# A helical minibinder against a Flavobacterium GLPGLI family protein

The target, a GLPGLI family protein from Flavobacterium: MNFKSILFLSLSFASQIGFAQTVNYESNNRRVESNIVTYDTKPQGSQYIDETFLPGSYQNNSQIILLRYNAFTDQIEFKDSDDATKNLIPNKGVPIVTTSKKNTYVYEDYTTQKEGNKTGYLNLISENGQVKIYSRTKVFLKEAVAASSGYQTAKPAMYKKAATEYYIKVKEQPIVFIPSNKKELYKLFPGKEKEVTEYIKSNKISLDKEEDLKSLGSFLNTIL

The starting binder, 88 residues long: DEEALERQIARIVEKQVRELQAGGPVAEEKLAEFLLLAIRQAAAARNRLENEGGSLSPAEIARLQRKFRFYERLRQMIREILARHAAQ

The two are predicted to dock like this:
Amino acid sequence: MNFKSILFLSLSFASQIGFAQTVNYESNNRRVESNIVTYDTKPQGSQYIDETFLPGSYQNNSQIILLRYNAFTDQIEFKDSDDATKNLIPNKGVPIVTTSKKNTYVYEDYTTQKEGNKTGYLNLISENGQVKIYSRTKVFLKEAVAASSGYQTAKPAMYKKAATEYYIKVKEQPIVFIPSNKKELYKLFPGKEKEVTEYIKSNKISLDKEEDLKSLGSFLNTIL
Amino acid sequence: DEEALERQIARIVEKQVRELQAGGPVAEEKLAEFLLLAIRQAAAARNRLENEGGSLSPAEIARLQRKFRFYERLRQMIREILARHAAQ
Repeated sequence: MNFKSILFLSLSFASQIGFAQTVNYESNNRRVESNIVTYDTKPQGSQYIDETFLPGSYQNNSQIILLRYNAFTDQIEFKDSDDATKNLIPNKGVPIVTTSKKNTYVYEDYTTQKEGNKTGYLNLISENGQVKIYSRTKVFLKEAVAASSGYQTAKPAMYKKAATEYYIKVKEQPIVFIPSNKKELYKLFPGKEKEVTEYIKSNKISLDKEEDLKSLGSFLNTIL
Repeated sequence: DEEALERQIARIVEKQVRELQAGGPVAEEKLAEFLLLAIRQAAAARNRLENEGGSLSPAEIARLQRKFRFYERLRQMIREILARHAAQ
């Protein structure tokens, strides 16, 4: 394909975008542009699980943007037609899918293990009819540690990746943390405890491994 | 020169499009890199035209307009290709 073919395709594409009635991406950078983080003590590490901008879109939108998830601020950062990085205004319940399908972000209400209810981005890792499994990996700021007397070295503030959490949605029920205790997990499936117990035992499912939870989500859909 | 570089970029993008269609796992990431390049180059050209246009010669204005058109079309084409691929 030569350069003239590329130019012709671009013109055709512009016409089709007009017909697709694409939803414009919204941003509000005022909160992001504040200097909330003190710059007197610059932390080490990264706010991102993956710093790379990846192409993606809302599932109901054909317009591709470059996006990445900020795991410290719980925001999707994006670029569309200029080089400025913007924060996406959340659109609850509408998935944002990378073209590689590496990530599917959904802004949802969910119930944590110990911190109560939250609203934020979850990464949809498995969808089987009425059962959805999500993951959440936060980045938190570990405060600087001053040098004490003796042999301890001062440690700067650091962004740290927390352990990955997993969440489940069954039908129209709330999204809840997947407990690591199997007995507590069985309570999420009243009337199906025996079937869930047998599947977990027979397949040696680990409730802290993503691939095992994907298998569990598929199985749960066959019995719910 | 810029036009030679642009022809080289078009050939590389064309290769990555063929590799994407053949199921190559790296082609999508390479196309994303060229998409970011196209965004940056089109924005830079637009910025110069908007902020410096009164002080640029007609030849320089024409050069920046051609550069903008090339990278803007490249940006739109890569977006369309990635959208079609994702829909499969």

The site combined target strand residues, including P55, L66 and K79, with loops carrying I64, T99, S100 and the acidic stretch D80 to D83. The binder approached it with helices 2 and 3. All structures and outcomes described here came from a computational model and, however plausible, have not been verified by experiment.

## The contact face of helices 2 and 3

In the first round, where I39W+L82Y was made, the binder's predicted affinity fell. I39, on helix 2, had rested against the target's L66 and D82, and L82, on helix 3, against its P55. The variant could not be placed reliably on the target. Aromatic rings may have been too bulky for these positions, though neither mutation could be blamed alone. The starting sequence remained the best design so far.

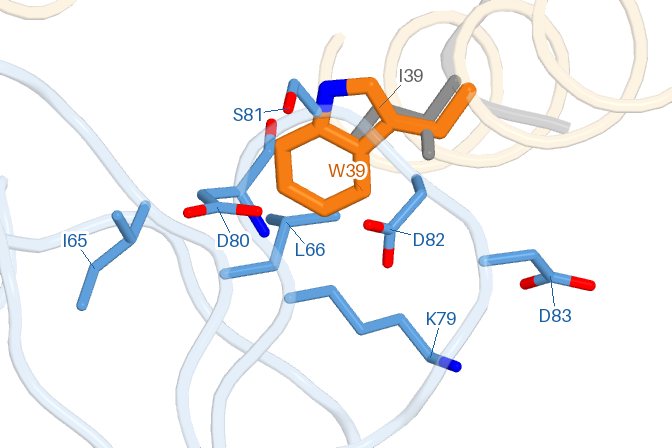
I39W overlaid on the earlier pose near target I65, L66 and K79 to D83, with the old side chain gray, the new one orange and target residues blue. Here and below, any dashes link polar atoms that lie close in one sampled model; the discussion ignores those that don't recur across predictions.

## The margins of the interface

Relative to the starting design, E80D made the modelled interaction neither stronger nor weaker. The mutation shortened an acidic side chain on helix 3, and neither form held a lasting contact with the target, although the binder moved somewhat. It was not kept.

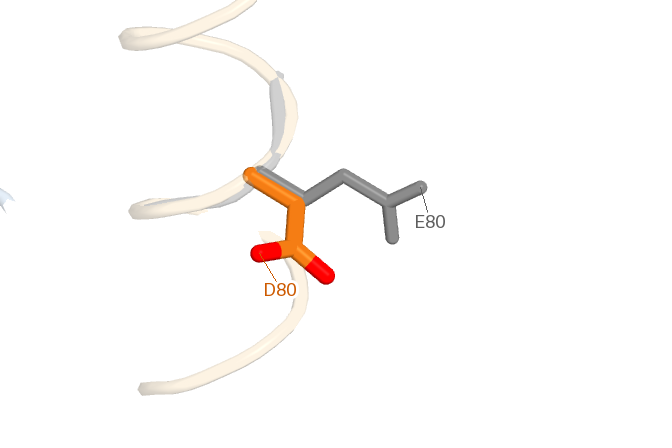
E80D, with the old binder overlaid on the new pose and no target residue near enough to draw.

The binder was next changed by E14L, with no net effect on predicted binding. On helix 1, the glutamate had grazed the target's N2, and the leucine grazed its L7 in a slightly altered pose. So glancing a hydrophobic contact probably buried too little surface to matter, and E14 stayed.

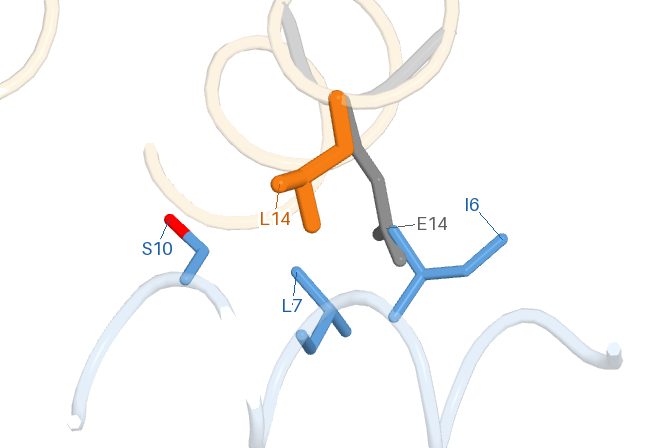
E14L near target I6, L7 and S10, with the old binder overlaid on the new pose.

With F70Y, computed affinity was preserved. The binder's position changed a little, but neither ring on helix 3 engaged the target consistently, so the added hydroxyl had no evident partner there. This mutation was also set aside.

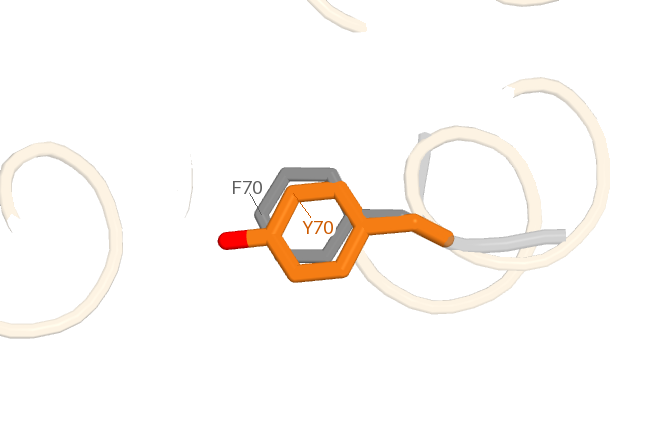
F70Y, with the old binder overlaid on the new pose and no target residue within drawing range.

## The strand surface and its neighboring loops

Against the starting design, A32G+A43S strengthened the predicted interaction. Both positions lay on helix 2. A32 had leaned on the target's P55, whereas glycine only brushed P55 and L66. Serine kept the alanine's contact with target D82 while bringing a hydroxyl to that polar loop. As the binder resettled, its E29 met target L54 and its R79 formed a hydrogen bond to the backbone of target I64. The gain may have come from this reseating, but it could not be divided between the mutations. Both were carried forward.

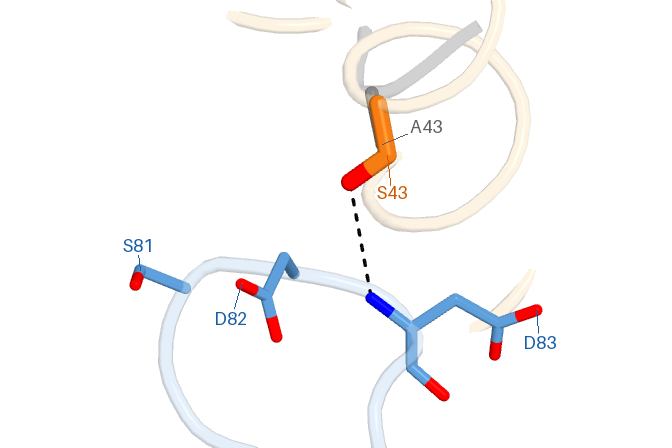
A43S beside target S81, D82 and D83.

The following round introduced R73N+L82M into helix 3, and modelled binding was severely impaired. R73 had no persistent contact in the best design so far, and asparagine merely skimmed target L11. L82 had sat against target P55 and I64, while methionine kept P55 but exchanged I64 for T99. The binder's R79 also lost its hydrogen bond to I64. A looser hold around I64 was a plausible cause, although neither mutation was tested alone. The pair was discarded.

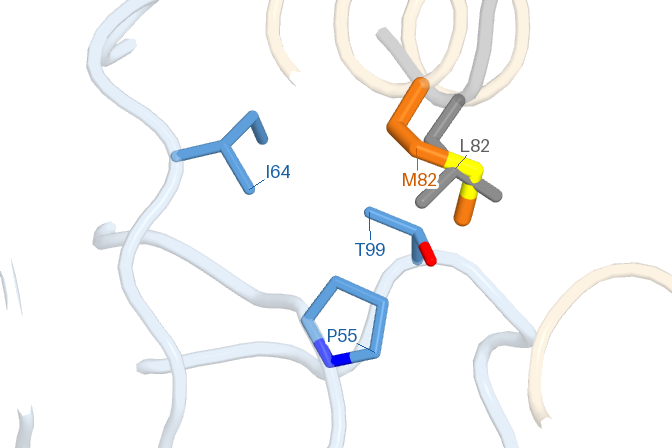
L82M among target P55, I64 and T99.

Where E29D was made, predicted affinity climbed. The glutamate on helix 2 had lain against target L54, and the shorter aspartate only lightly touched L54 and S100 as the binder adjusted its position. These contacts did not readily explain the gain. D29 joined G32 and S43 in the best design so far.

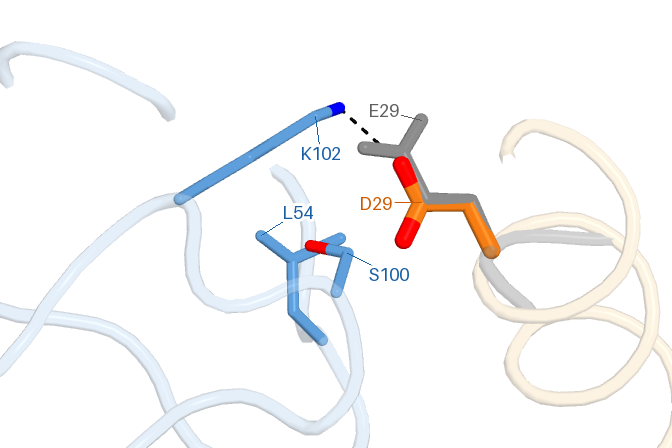
E29D near target L54, S100 and K102, with the old binder overlaid on the new pose.

Compared with that design, R75N+L82F made the computed interaction far weaker. On helix 3, R75 had just reached target D80 and S81, and L82 had covered P55 and I64. The variant found no dependable binding mode and was dropped. Removing a positive charge near the acidic loop and substituting a rigid ring for leucine could each have contributed. Tyrosine, methionine and phenylalanine at position 82 had now all accompanied losses, which suggested a preference for leucine, but each had come with a second mutation.

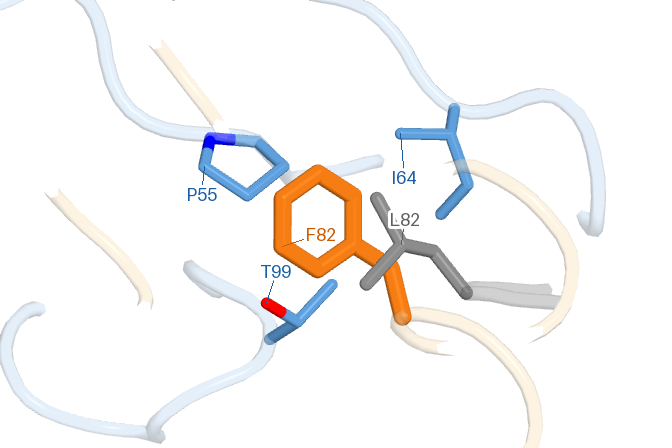
L82F beside target P55, I64 and T99.

## Around the acidic loop

The binder was then changed by R46Y+R69I, and a large loss of predicted binding followed. R46, on helix 2, had made slight contact with target D82, while R69, on helix 3, had no regular partner on the target. The model gave no trustworthy placement for the variant. Losing two positive charges might have reduced attraction to the acidic loop, but the sparse contacts left the cause uncertain. Both arginines were retained.

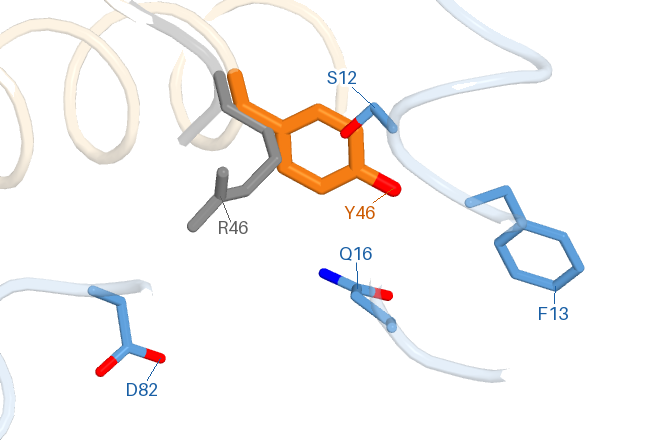
R46Y overlaid on the earlier pose, near target S12, F13, Q16 and D82.

With R40I, expected affinity dropped steeply. From helix 2, R40 had lain against target D83 and formed a salt bridge with it, despite the nearby like charge of target K79. With isoleucine, no well-defined complex emerged. A branched, nonpolar side chain was probably a poor neighbor for these charged groups, though this round could not separate that effect from the loss of the salt bridge. R40 stayed.

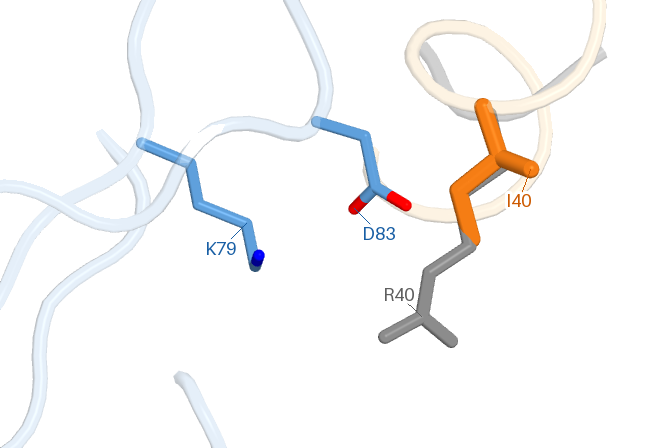
R40I overlaid on the earlier pose, beside target K79 and D83.

Relative to the best design so far, R79K made the modelled interaction stronger. The arginine on helix 3 had by this stage simply rested against target I64. Lysine donated a hydrogen bond to the I64 backbone and formed a salt bridge with target D80, so its compact ammonium group apparently suited the space between the two loops. The binder also shifted, and its I39 gave up target D83 for contacts with target L66, K79 and D80. The mutation was adopted.

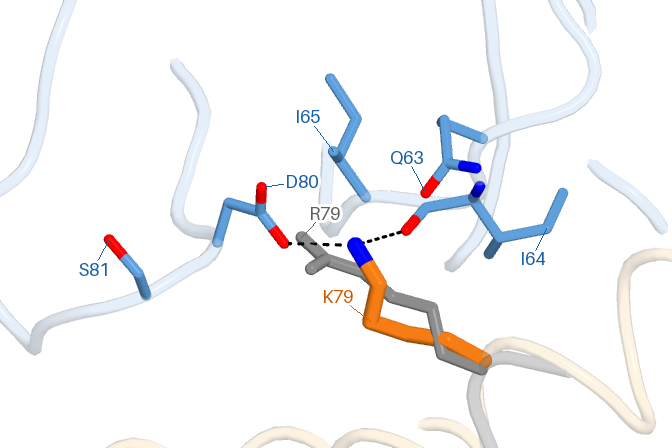
R79K among target Q63, I64, I65, D80 and S81.

The next mutation, R73Q, had no net effect on computed binding. The arginine on helix 3 had lacked a stable contact, and glutamine only grazed target L7. In the adjusted pose, the binder's E28 gained a hydrogen bond to the backbone of target S100, without overall benefit. R73 was kept, but its charge seemed dispensable, which hinted that L82M had been the more damaging partner in R73N+L82M.

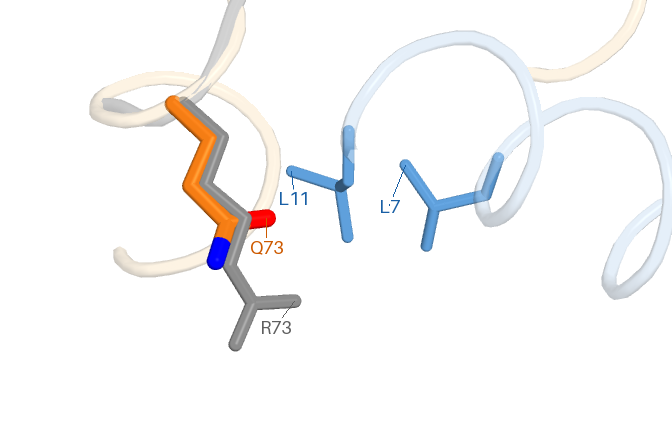
R73Q near target L7 and L11, with the old binder overlaid on the new pose.

Where S43L was made, predicted affinity fell sharply. In the best design so far, S43 touched target D82 and hydrogen-bonded to the backbone of D83. Leucine kept the first contact but lost the bond. The binder moved, bringing its A83 against target S62 while its I39 lost target L66, K79 and D80. Since alanine and serine had both been accommodated, the larger leucine probably pushed helix 2 out of its seat. It was rejected.

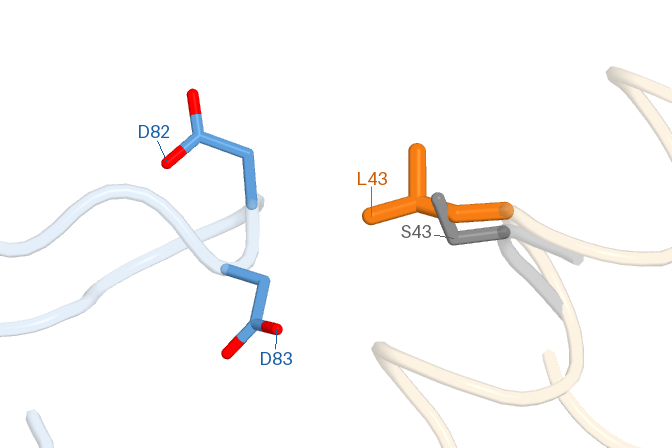
S43L beside target D82 and D83, with the old binder overlaid on the new pose.

Against the best design so far, R40Q left the modelled interaction about as strong as before. In a somewhat changed pose, glutamine still lay against target D83, but both the salt bridge and the like-charge encounter with target K79 were gone. Those effects may have offset each other. Read alongside R40I, this suggested that a flexible, polar side chain mattered more here than charge itself. The mutation was not carried forward.

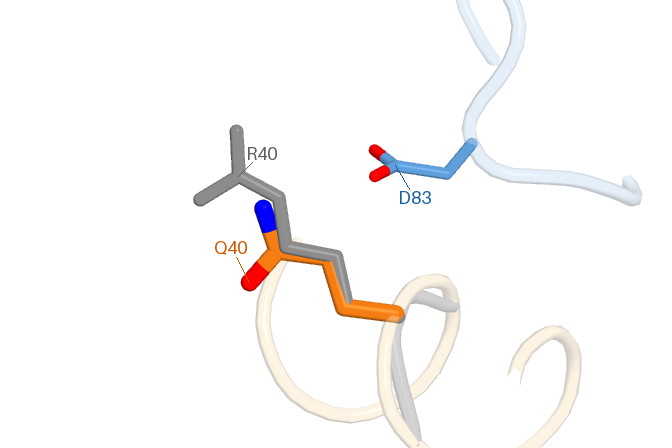
R40Q beside target D83, with the old binder overlaid on the new pose.

The binder was changed by K79E, and predicted binding was impaired. Its lysine had linked the target's I64 backbone and D80, whereas glutamate made only faint contact with I64, and the binder took up a different pose. A carboxylate cannot donate the lysine's hydrogen bond and would be expected to repel D80. The lysine was retained.

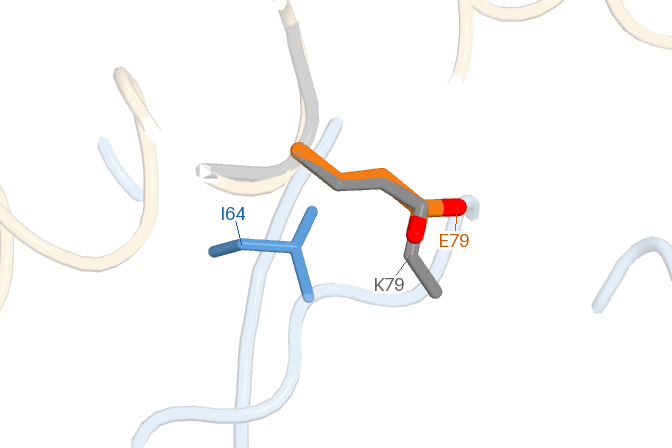
K79E near target I64, with the old binder overlaid on the new pose.

## The assembled interface

The best design overall carried E29D+A32G+A43S+R79K. It was predicted to bind far better than the starting design, with a confidently modelled interface.

Its sequence: DEEALERQIARIVEKQVRELQAGGPVAEDKLGEFLLLAIRQASAARNRLENEGGSLSPAEIARLQRKFRFYERLRQMIKEILARHAAQ

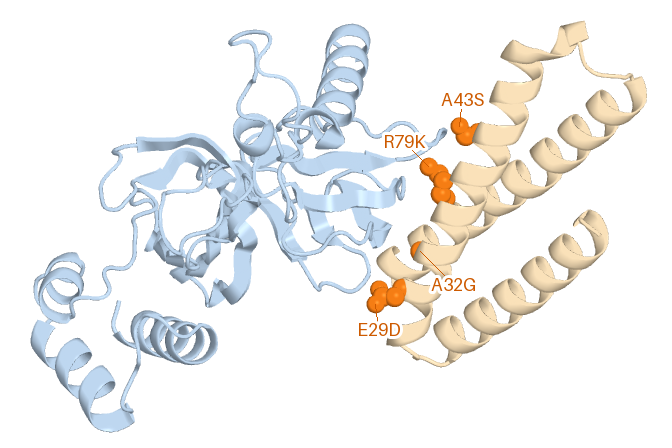
The whole final complex, with the target pale blue, the binder pale orange and side chains that differ from the start as orange spheres.

The predictions favored aliphatic side chains over the target's strands: binder L35, L36 and I39 against L66, and binder L82 against P55 and I64. Variants with aromatic rings at 39 or 82, or methionine at 82, fared worse, though always with another mutation present. At the rim, the binder's E28 met target T99 and S100, and the model preferred aspartate to glutamate at 29. Glycine at 32 was supported only together with S43.

Around the acidic loop, the predictions favored polar and positive partners. The binder's K79 joined the target's I64 backbone to D80, its R75 formed another salt bridge with D80, and its R46 hydrogen-bonded to the S81 backbone. Position 43 was best kept small, with serine able to bond to the target's D83 backbone, and position 40 accepted arginine or glutamine. The clearest changes to avoid were bulk at 43, a branched hydrophobic residue at 40 and negative charge at 79, while the single mutations tried at 14, 70, 73 and 80 made little predicted difference.